# Substitutions in a minibinder against a Shewanella protein

The target is a transcription activator-like effector binding domain protein from Shewanella.

Target sequence: MTMELVFMAAQPMLGLCTRTNNRTEMASDGGKIAGLWRAFFESSQLTSMLDSPMYGVYYDYESDMTGDYSVLVGKCVDSASETGPFIPLQLCEGNYLKFSAQGEMPHCVINLWGEVWGYFSASDCPHRRCYQTDFEVYRSADKVEIYIGVLSSDLITNS

Starting binder: MFAFLHLLRALAELDGSPAAREVLAEHEDIREMLREKAGEDGGDYYFNYSDLTPEEQERFRRYSRRASRLWREFLKSQQ

In silico complex, binder last:
């Protein structure tokens, strides 16, 4: 696992979306995100954009990770406009902590999310999440990145 | 946190092969094992891999090898 603070320009996305929460997603019926990925896999239009990685984007947070949020499954595009069932979404410009790992899935990405939670749970964490857009990027069969939007450093250190 | 497990379930259901059926047969047990180890604080579920016993780590690794073959084959089919 590696971690890096990066600044990212706004990026247009195109994909399918739903609204959910963590309690729903952990329920025995499998939650709503599975259906979203199923619809994505069945879509020939988005899957024909094979030159770009798949993204899972978390956005429109009600509050933080404990509330409701929206999820988009899709791909980064050059410019986004509504196209059939797919909706446009803008990844917010700003500072992100980029967490990277390489290994077999699902082990790799599940462990990486655990490391993300561990990092932000530390009482001395120098960063605070902004809860605007956060995303995971599947770069290859064994490479994943997680980007967590964070507040500027002046908000972290002031009291 | 477990969104990729949901992805794998969807992929295996759509695939339908004998290998996919093996993944599906174990999927719910793996989800429950991980859920039992994950923390539950304010509706957030988090997981530290070191909280798994050696036997649980091996179960998860075996599941992951089968699931990763489906995932890799799917990605190749998208190329």
């Amino acid at each position: 696992m590696t971690m890096e603070l990066v600044f990212m320009a706004a990026q247009p996305m195109l994909g399918l979306c739903t609204r959910t929460n963590n309690r729903t997603e952990m329920a025995s019926d499998g939650g709503k995100i599975a259906g979203l990925w199923r619809a994505f896999f069945e879509s020939s239009q988005l899957t024909s954009m094979l030159d770009s990685p798949m993204y899972g984007v978390y956005y429109d947070y009600e509050s933080d990770m404990t509330g409701d949020y929206s999820v988009l499954v899709g791909k980064c595009v050059d410019s986004a406009s509504e196209t059939g069932p797919f909706i446009p979404l803008q990844l917010c410009e700003g500072n992100y902590l980029k967490f990277s790992a390489q290994g077999e899935m699902p082990h790799c990405v599940i462990n990486l999310w655990g490391e993300v939670w561990g990092y932000f749970s530390a009482s001395d964490c120098p960063h605070r999440r902004c809860y605007q857009t956060d995303f995971e990027v599947y770069r290859s069969a064994d490479k994943v990145e997680i980007y967590i939007g964070v507040l500027s450093s002046d908000l972290i250190t002031n009291s | 946190m477990f969104a990729f497990l949901h992805l794998l379930r969807a992929l295996a259901e759509l695939d339908g092969s004998p290998a996919a059926r093996e993944v599906l047969a174990e999927h719910e047990d793996i989800r429950e094992m991980l859920r039992e180890k994950a923390g539950e604080d304010g509706g957030d579920y988090y997981f530290n891999y070191s909280d798994l016993t050696p036997e649980e780590q091996e179960r998860f690794r075996r599941y992951s090898r089968r699931a990763s073959r489906l995932w890799r084959e799917f990605l190749k089919s998208q190329q």

All structures and outcomes here are computed predictions, untested by experiment.

## D44M

The binder's loop residue D44 rests against the target's M65. For binding, is D44M one to keep or toss?

Prediction: Either, as modelled binding hardly changes. Methionine retains M65 and reaches the target's W113 and W117, but the extra nonpolar contact brings no evident benefit. The starting design stays.

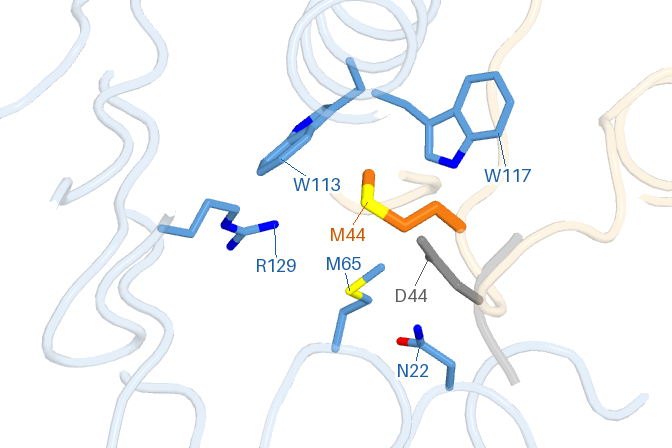
D44M near the target's M65, W113 and W117, with the old side chain gray, the new one orange and target residues blue. Dashes in these pictures mark polar contacts in a single prediction; the text counts only contacts that most of the models share.

## L75I

L75, in the binder's third helix, lies against the target's A141. Is L75I harmful or helpful?

Prediction: Neither, apparently, so L75 remains. Isoleucine meets the same alanine, suggesting that either branched hydrophobic side chain can cover this spot.

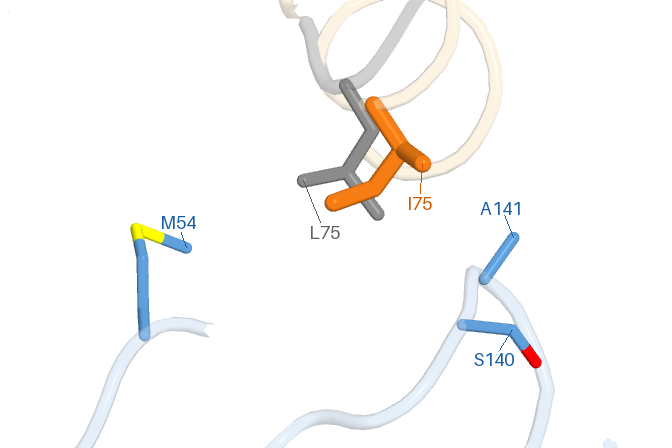
L75I with the target's M54, S140 and A141.

## F4Y+L5M+L14I

In the binder's first helix, F4 nestles among the target's M105, P106, V109 and Y138, L5 touches P106 and I110, and L14 meets R38, F41 and E42. What would you expect from F4Y+L5M+L14I?

Prediction: Expect weaker binding, so the variant is dropped. Y4 and M5 keep their partners, but I14 loses R38. The binder's W71 also loses its contact with the target's M105 and its hydrogen bond to the A141 backbone. These losses may matter, though no single substitution can be blamed.

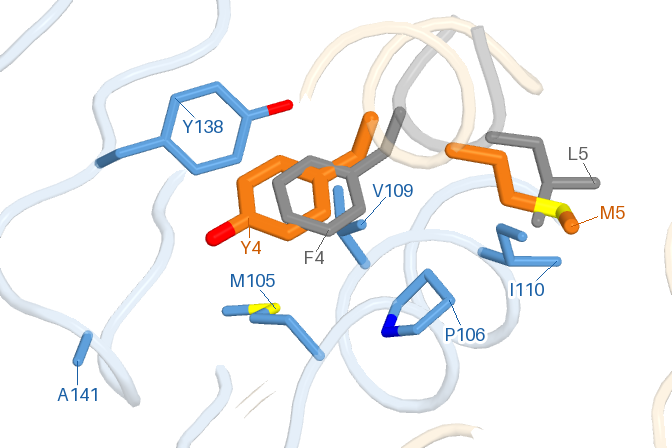
F4Y and L5M among the target's M105, P106, V109, I110 and Y138.

## F2W+R65N+W71M

The binder's F2 touches the target's M26, and R65 grazes E104. W71, in the third helix, sits against the target's M54, M105, Y138 and A141 and hydrogen-bonds to the A141 backbone. Keep or toss F2W+R65N+W71M?

Prediction: Toss; computed binding is far worse, and the binder has no reliable placement. W71M is a plausible cause, since methionine lacks both tryptophan's broad ring and its hydrogen-bond donor, but it is not tested alone.

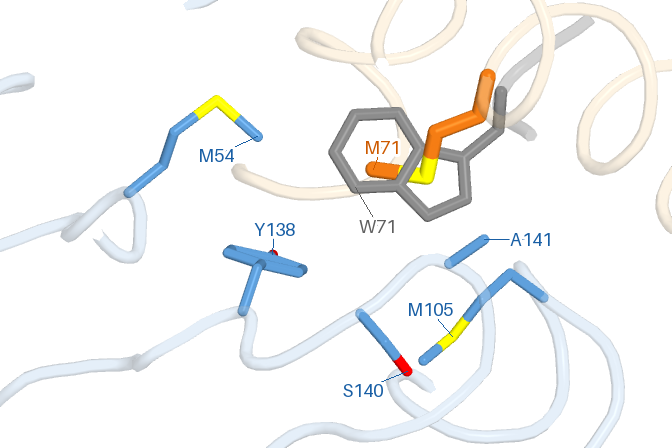
W71M beside the target's M54, M105, Y138 and A141.

## E13Q

E13, in the binder's first helix, forms a salt bridge with the target's R38. Does E13Q harm or help?

Prediction: It apparently helps, and this becomes the best design so far. Glutamine hydrogen-bonds to R38, while the binder's A10 gains contact with the target's W37 and A3 loses I33. A neutral partner seems sufficient for this arginine, perhaps letting the helix settle more favorably.

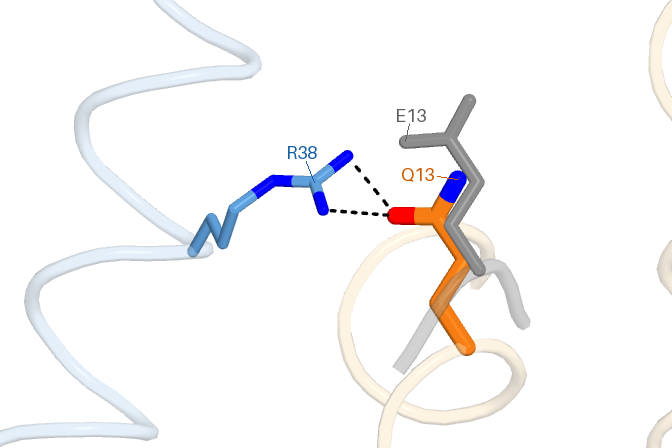
E13Q and the target's R38.

## Q79L

The binder's last residue, Q79, only brushes the target's D51. What should happen with Q79L?

Prediction: Binding likely weakens, so Q79 stays. Leucine makes fuller contact with D51, but a greasy side chain is probably a poor neighbor for a carboxylate that prefers water or polar partners.

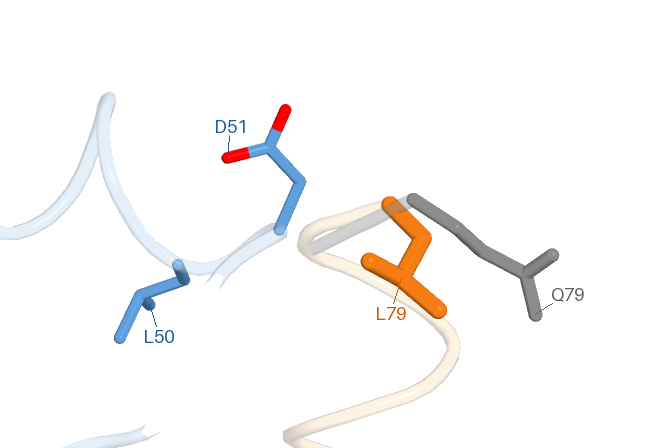
Q79L near the target's L50 and D51.

## Y63L

Y63, in the binder's third helix, leans on the target's P106. Is Y63L worth keeping?

Prediction: Toss it; modelled binding worsens. Leucine still touches P106, but aromatic rings stack well on proline, which may give tyrosine the advantage. Farther away, the binder's D44 loses a hydrogen bond to the target's W117.

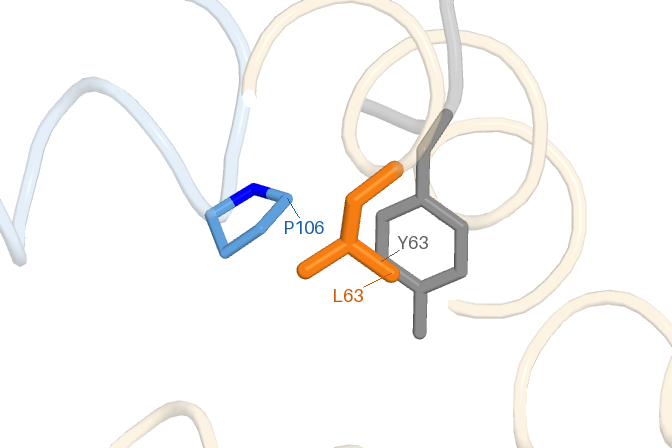
Y63L against the target's P106.

## R61T+W71M+L75I

Along the binder's third helix, R61 barely reaches the target's H107, W71 lies against M54, M105, Y138 and A141, and L75 touches A141. Is R61T+W71M+L75I harmful or helpful?

Prediction: Very harmful, apparently, and the variant is discarded with no dependable bound arrangement. L75I alone was neutral earlier, and both variants containing W71M fare very badly. Suspicion of that substitution grows, though R61T could contribute.

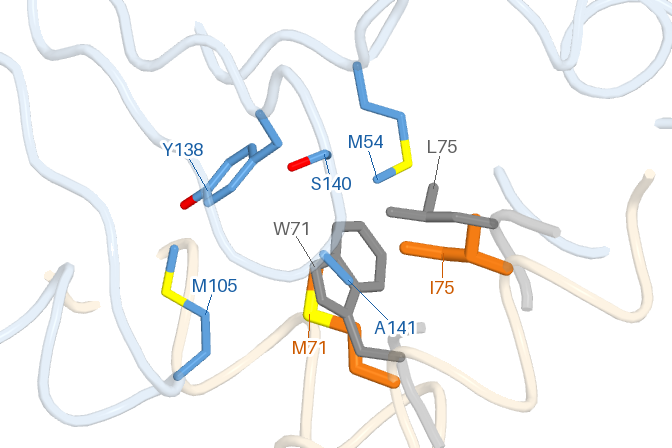
W71M and L75I with the target's M54, M105, Y138 and A141.

## S68W

S68, in the binder's third helix, sits against the target's loop residue E104. What would you expect of S68W?

Prediction: Expect much weaker binding, so serine stays. Tryptophan touches the target's E104, M105, A141 and D142, while the binder's M1 and R35 lose their hold on the target's M26. The large ring probably crowds this acidic edge and shifts the binder.

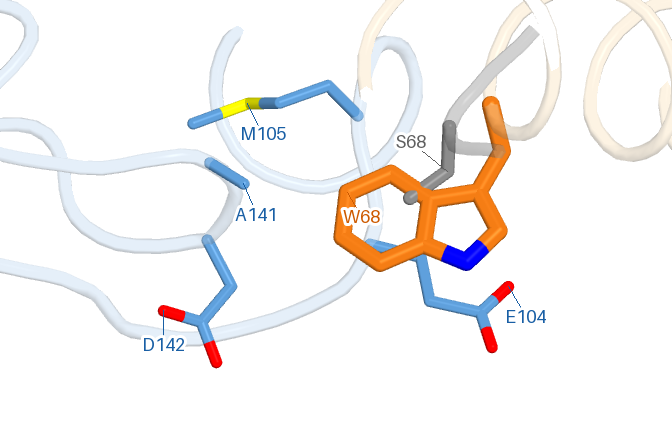
S68W among the target's E104, M105, A141 and D142.

## F2L+L14P+E28Y

The binder's F2 now contacts the target's M26 and I110, L14 contacts F41 and E42, and E28, in the second helix, skims S28. Keep or toss F2L+L14P+E28Y?

Prediction: Toss; computed binding falls sharply, and no trustworthy complex emerges. Proline lacks the backbone NH that helices rely on, so L14P may disrupt the first helix, although the effects cannot be separated.

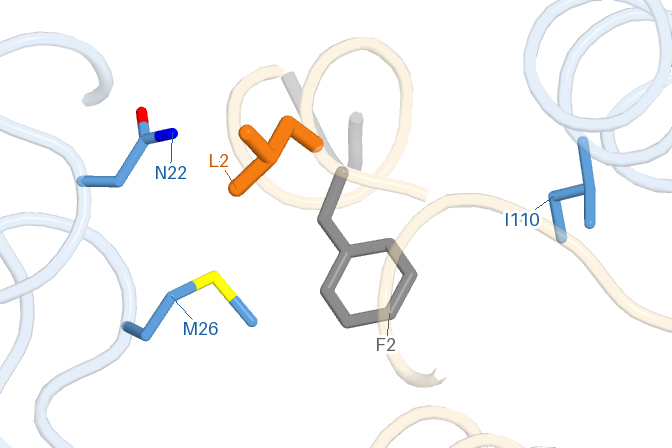
F2L near the target's N22, M26 and I110.

## H6G

H6, in the binder's first helix, touches the target's G30 and A34 and hydrogen-bonds to the G30 backbone. Would H6G be harmful or helpful?

Prediction: Helpful, apparently, and it joins E13Q in the best design so far. Glycine only grazes the target's I33, A34 and W37, but the backbone of the binder's M1 gains hydrogen bonds to the target's strand residues Y58 and E136. Removing the side chain probably lets the binder's N-terminus seat more deeply.

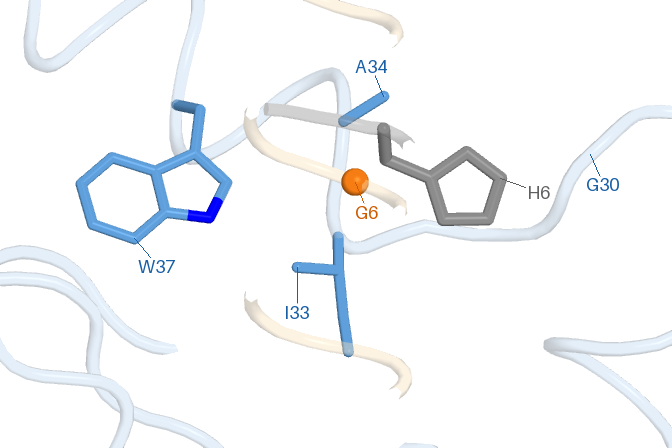
H6G beside the target's G30, I33, A34 and W37.

## S68V

The binder's S68 still lies against the target's E104. What would you expect if it became valine?

Prediction: Expect weaker binding, likely, so S68V is left behind. Valine loses E104 and scarcely touches the target's M105, and the binder's S64 loses its hydrogen bond to E104. Together with S68W, this suggests that a small polar side chain suits the position.

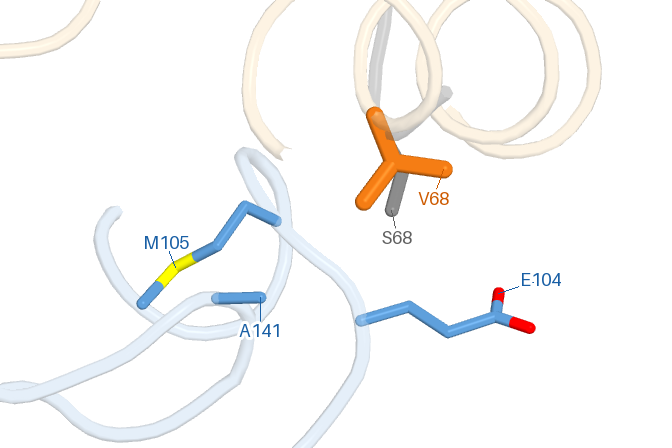
S68V near the target's E104, M105 and A141.

## D41S

The binder's loop residue D41 has no consistent contact with the target. Keep or toss D41S?

Prediction: Either; modelled binding is about the same, and D41 is retained. Serine finds no steady partner either, which probably explains why the exchange matters little.

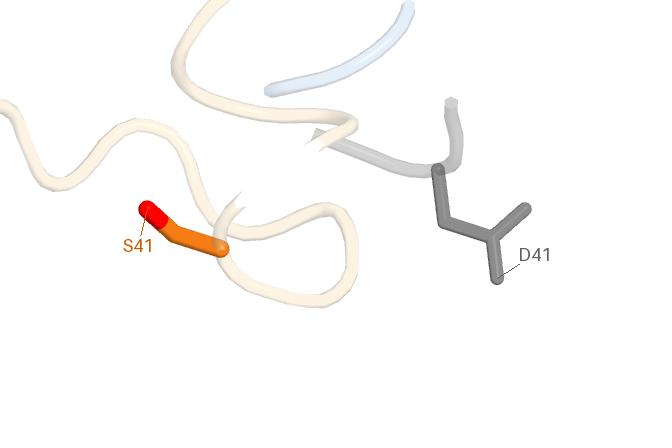
D41S, with the old binder laid onto the new pose and no target residue close enough to draw.

## L8G+A10V+E28N

In the binder's first helix, L8 touches the target's P106, and A10 fits against A34, W37 and R38. The binder's E28 brushes the target's S28. Is L8G+A10V+E28N harmful or helpful?

Prediction: Strongly harmful, apparently, so none is adopted. G8 and N28 make no lasting contact, and V10 keeps only R38. The binder's F2 and A3 lose backbone hydrogen bonds to the target's Y58. Lost packing at position 8 and added bulk at position 10 could each unseat the helix.

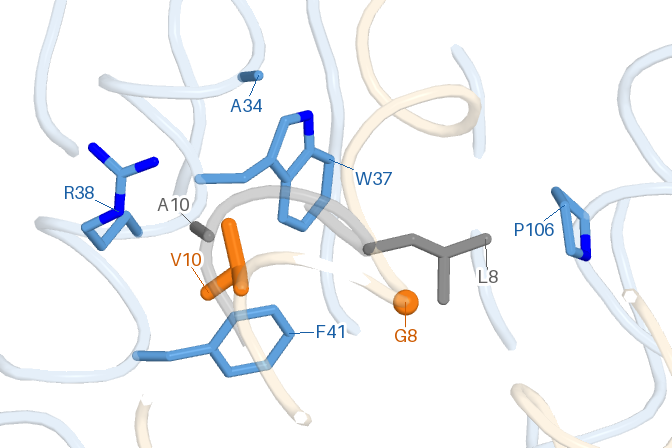
A10V and L8G with the target's A34, W37, R38 and P106.

## M1F+Y46Q+F60L

The binder's M1 touches the target's I110 and W113 while its backbone bonds to Y58 and E136. The binder's loop residue Y46 meets the target's G114 and W117, and F60, in the third helix, meets H107 and I110. What would you expect from M1F+Y46Q+F60L?

Prediction: Expect stronger binding, probably; all three enter the best design so far. F1 preserves methionine's contacts and adds W117, Q46 keeps W117 but loses G114, and L60 keeps its partners. An aromatic ring beside the target's tryptophans is a plausible benefit, but the credit belongs to the set.

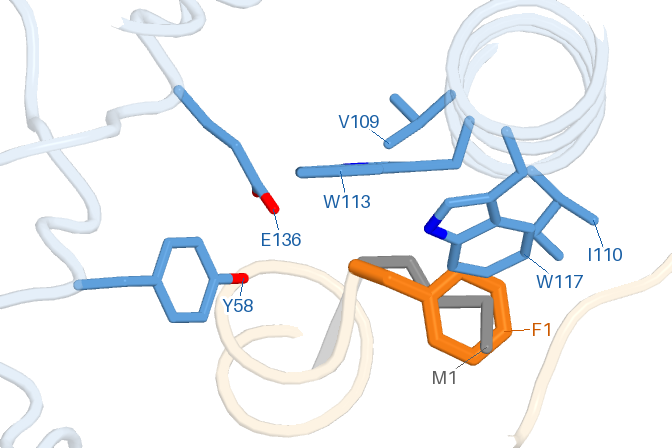
M1F among the target's Y58, I110, W113, W117 and E136.

## G6N+L11V+D44G

The binder's G6 lightly touches the target's I33, A34 and W37, L11 rests on F41, and D44 now meets T66. Keep or toss G6N+L11V+D44G?

Prediction: Toss; computed binding is much worse. N6 restores histidine's old contacts with the target's G30 and A34, V11 barely reaches F41, and G44 has no steady partner. The binder's F1 loses its backbone bonds to the target's Y58 and E136. This fits the idea that a side chain at position 6 props the helix away, though the other substitutions may share the blame.

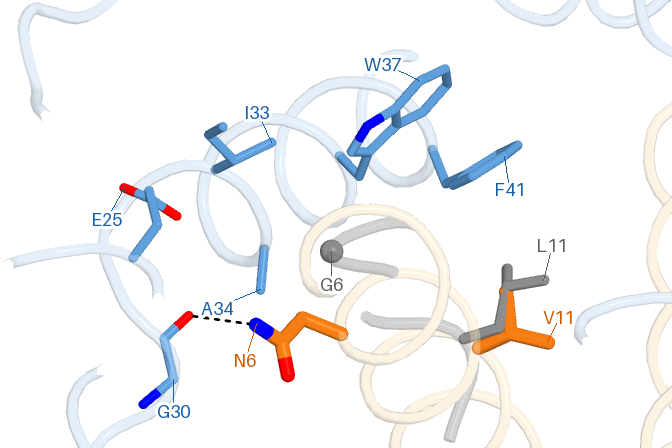
G6N and L11V with the target's G30, A34, W37 and F41.

## A3F+A10L+L11R

The backbone of the binder's A3 hydrogen-bonds to the target's W37 and Y58. A10 sits against the target's A34, W37 and R38, and L11 against F41. Does A3F+A10L+L11R harm or help?

Prediction: It apparently does great harm, and is set aside. F3 touches W37 and Y138 but lacks alanine's backbone bonds, L10 shifts to R38, F41 and E42, and R11 makes no stable contact. The binder's F1 and F2 also lose their bonds to the target's Y58. Added bulk may lift the helix, and arginine seems a poor match for F41, but neither effect is isolated.

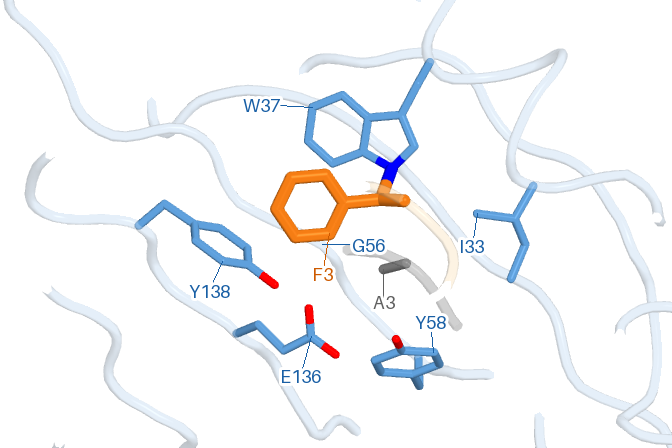
A3F near the target's W37, Y58, E136 and Y138.

## The final design

The best design overall carries M1F+H6G+E13Q+Y46Q+F60L. It is predicted to bind far better than the starting design, with a confidently modelled interface.

Final binder: FFAFLGLLRALAQLDGSPAAREVLAEHEDIREMLREKAGEDGGDYQFNYSDLTPEEQERLRRYSRRASRLWREFLKSQQ

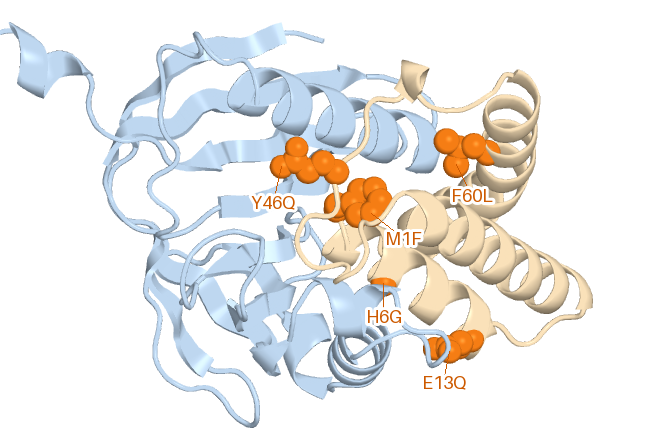
The whole final complex, with the target pale blue, the binder pale orange and side chains that differ from the start as orange spheres.

## What this target wants

The predictions favor a binder whose N-terminus sits close enough for the backbone of residues 1 to 4 to hydrogen-bond with the target's W37, Y58, E136 and Y138. Glycine at binder position 6 appears to allow this, and alanines at 3 and 10 probably help, though they were changed only in combinations.

Hydrophobic side chains carry much of the modelled interface. The binder's F1 meets the target's I110, W113 and W117, F4 covers M105, P106 and V109, and L7, L11 and L14 gather around F41. In the binder's third helix, the predictions favor aromatic Y63 over the target's P106 and, less directly, W71 against M54, M105, Y138 and A141.

At the charged edges, they favor neutral glutamine at binder position 13 beside the target's R38, small polar serine at 68 beside E104, and glutamine over leucine at 79 beside D51. Binder positions 41, 44 and 75 tolerate the single substitutions tried.

The predictions argue against bulk beneath the first helix, proline within it, replacing W71, and hydrophobic substitutions beside the target's acidic residues. Extra contacts alone do not improve modelled binding, and seem most useful when the N-terminal backbone stays seated.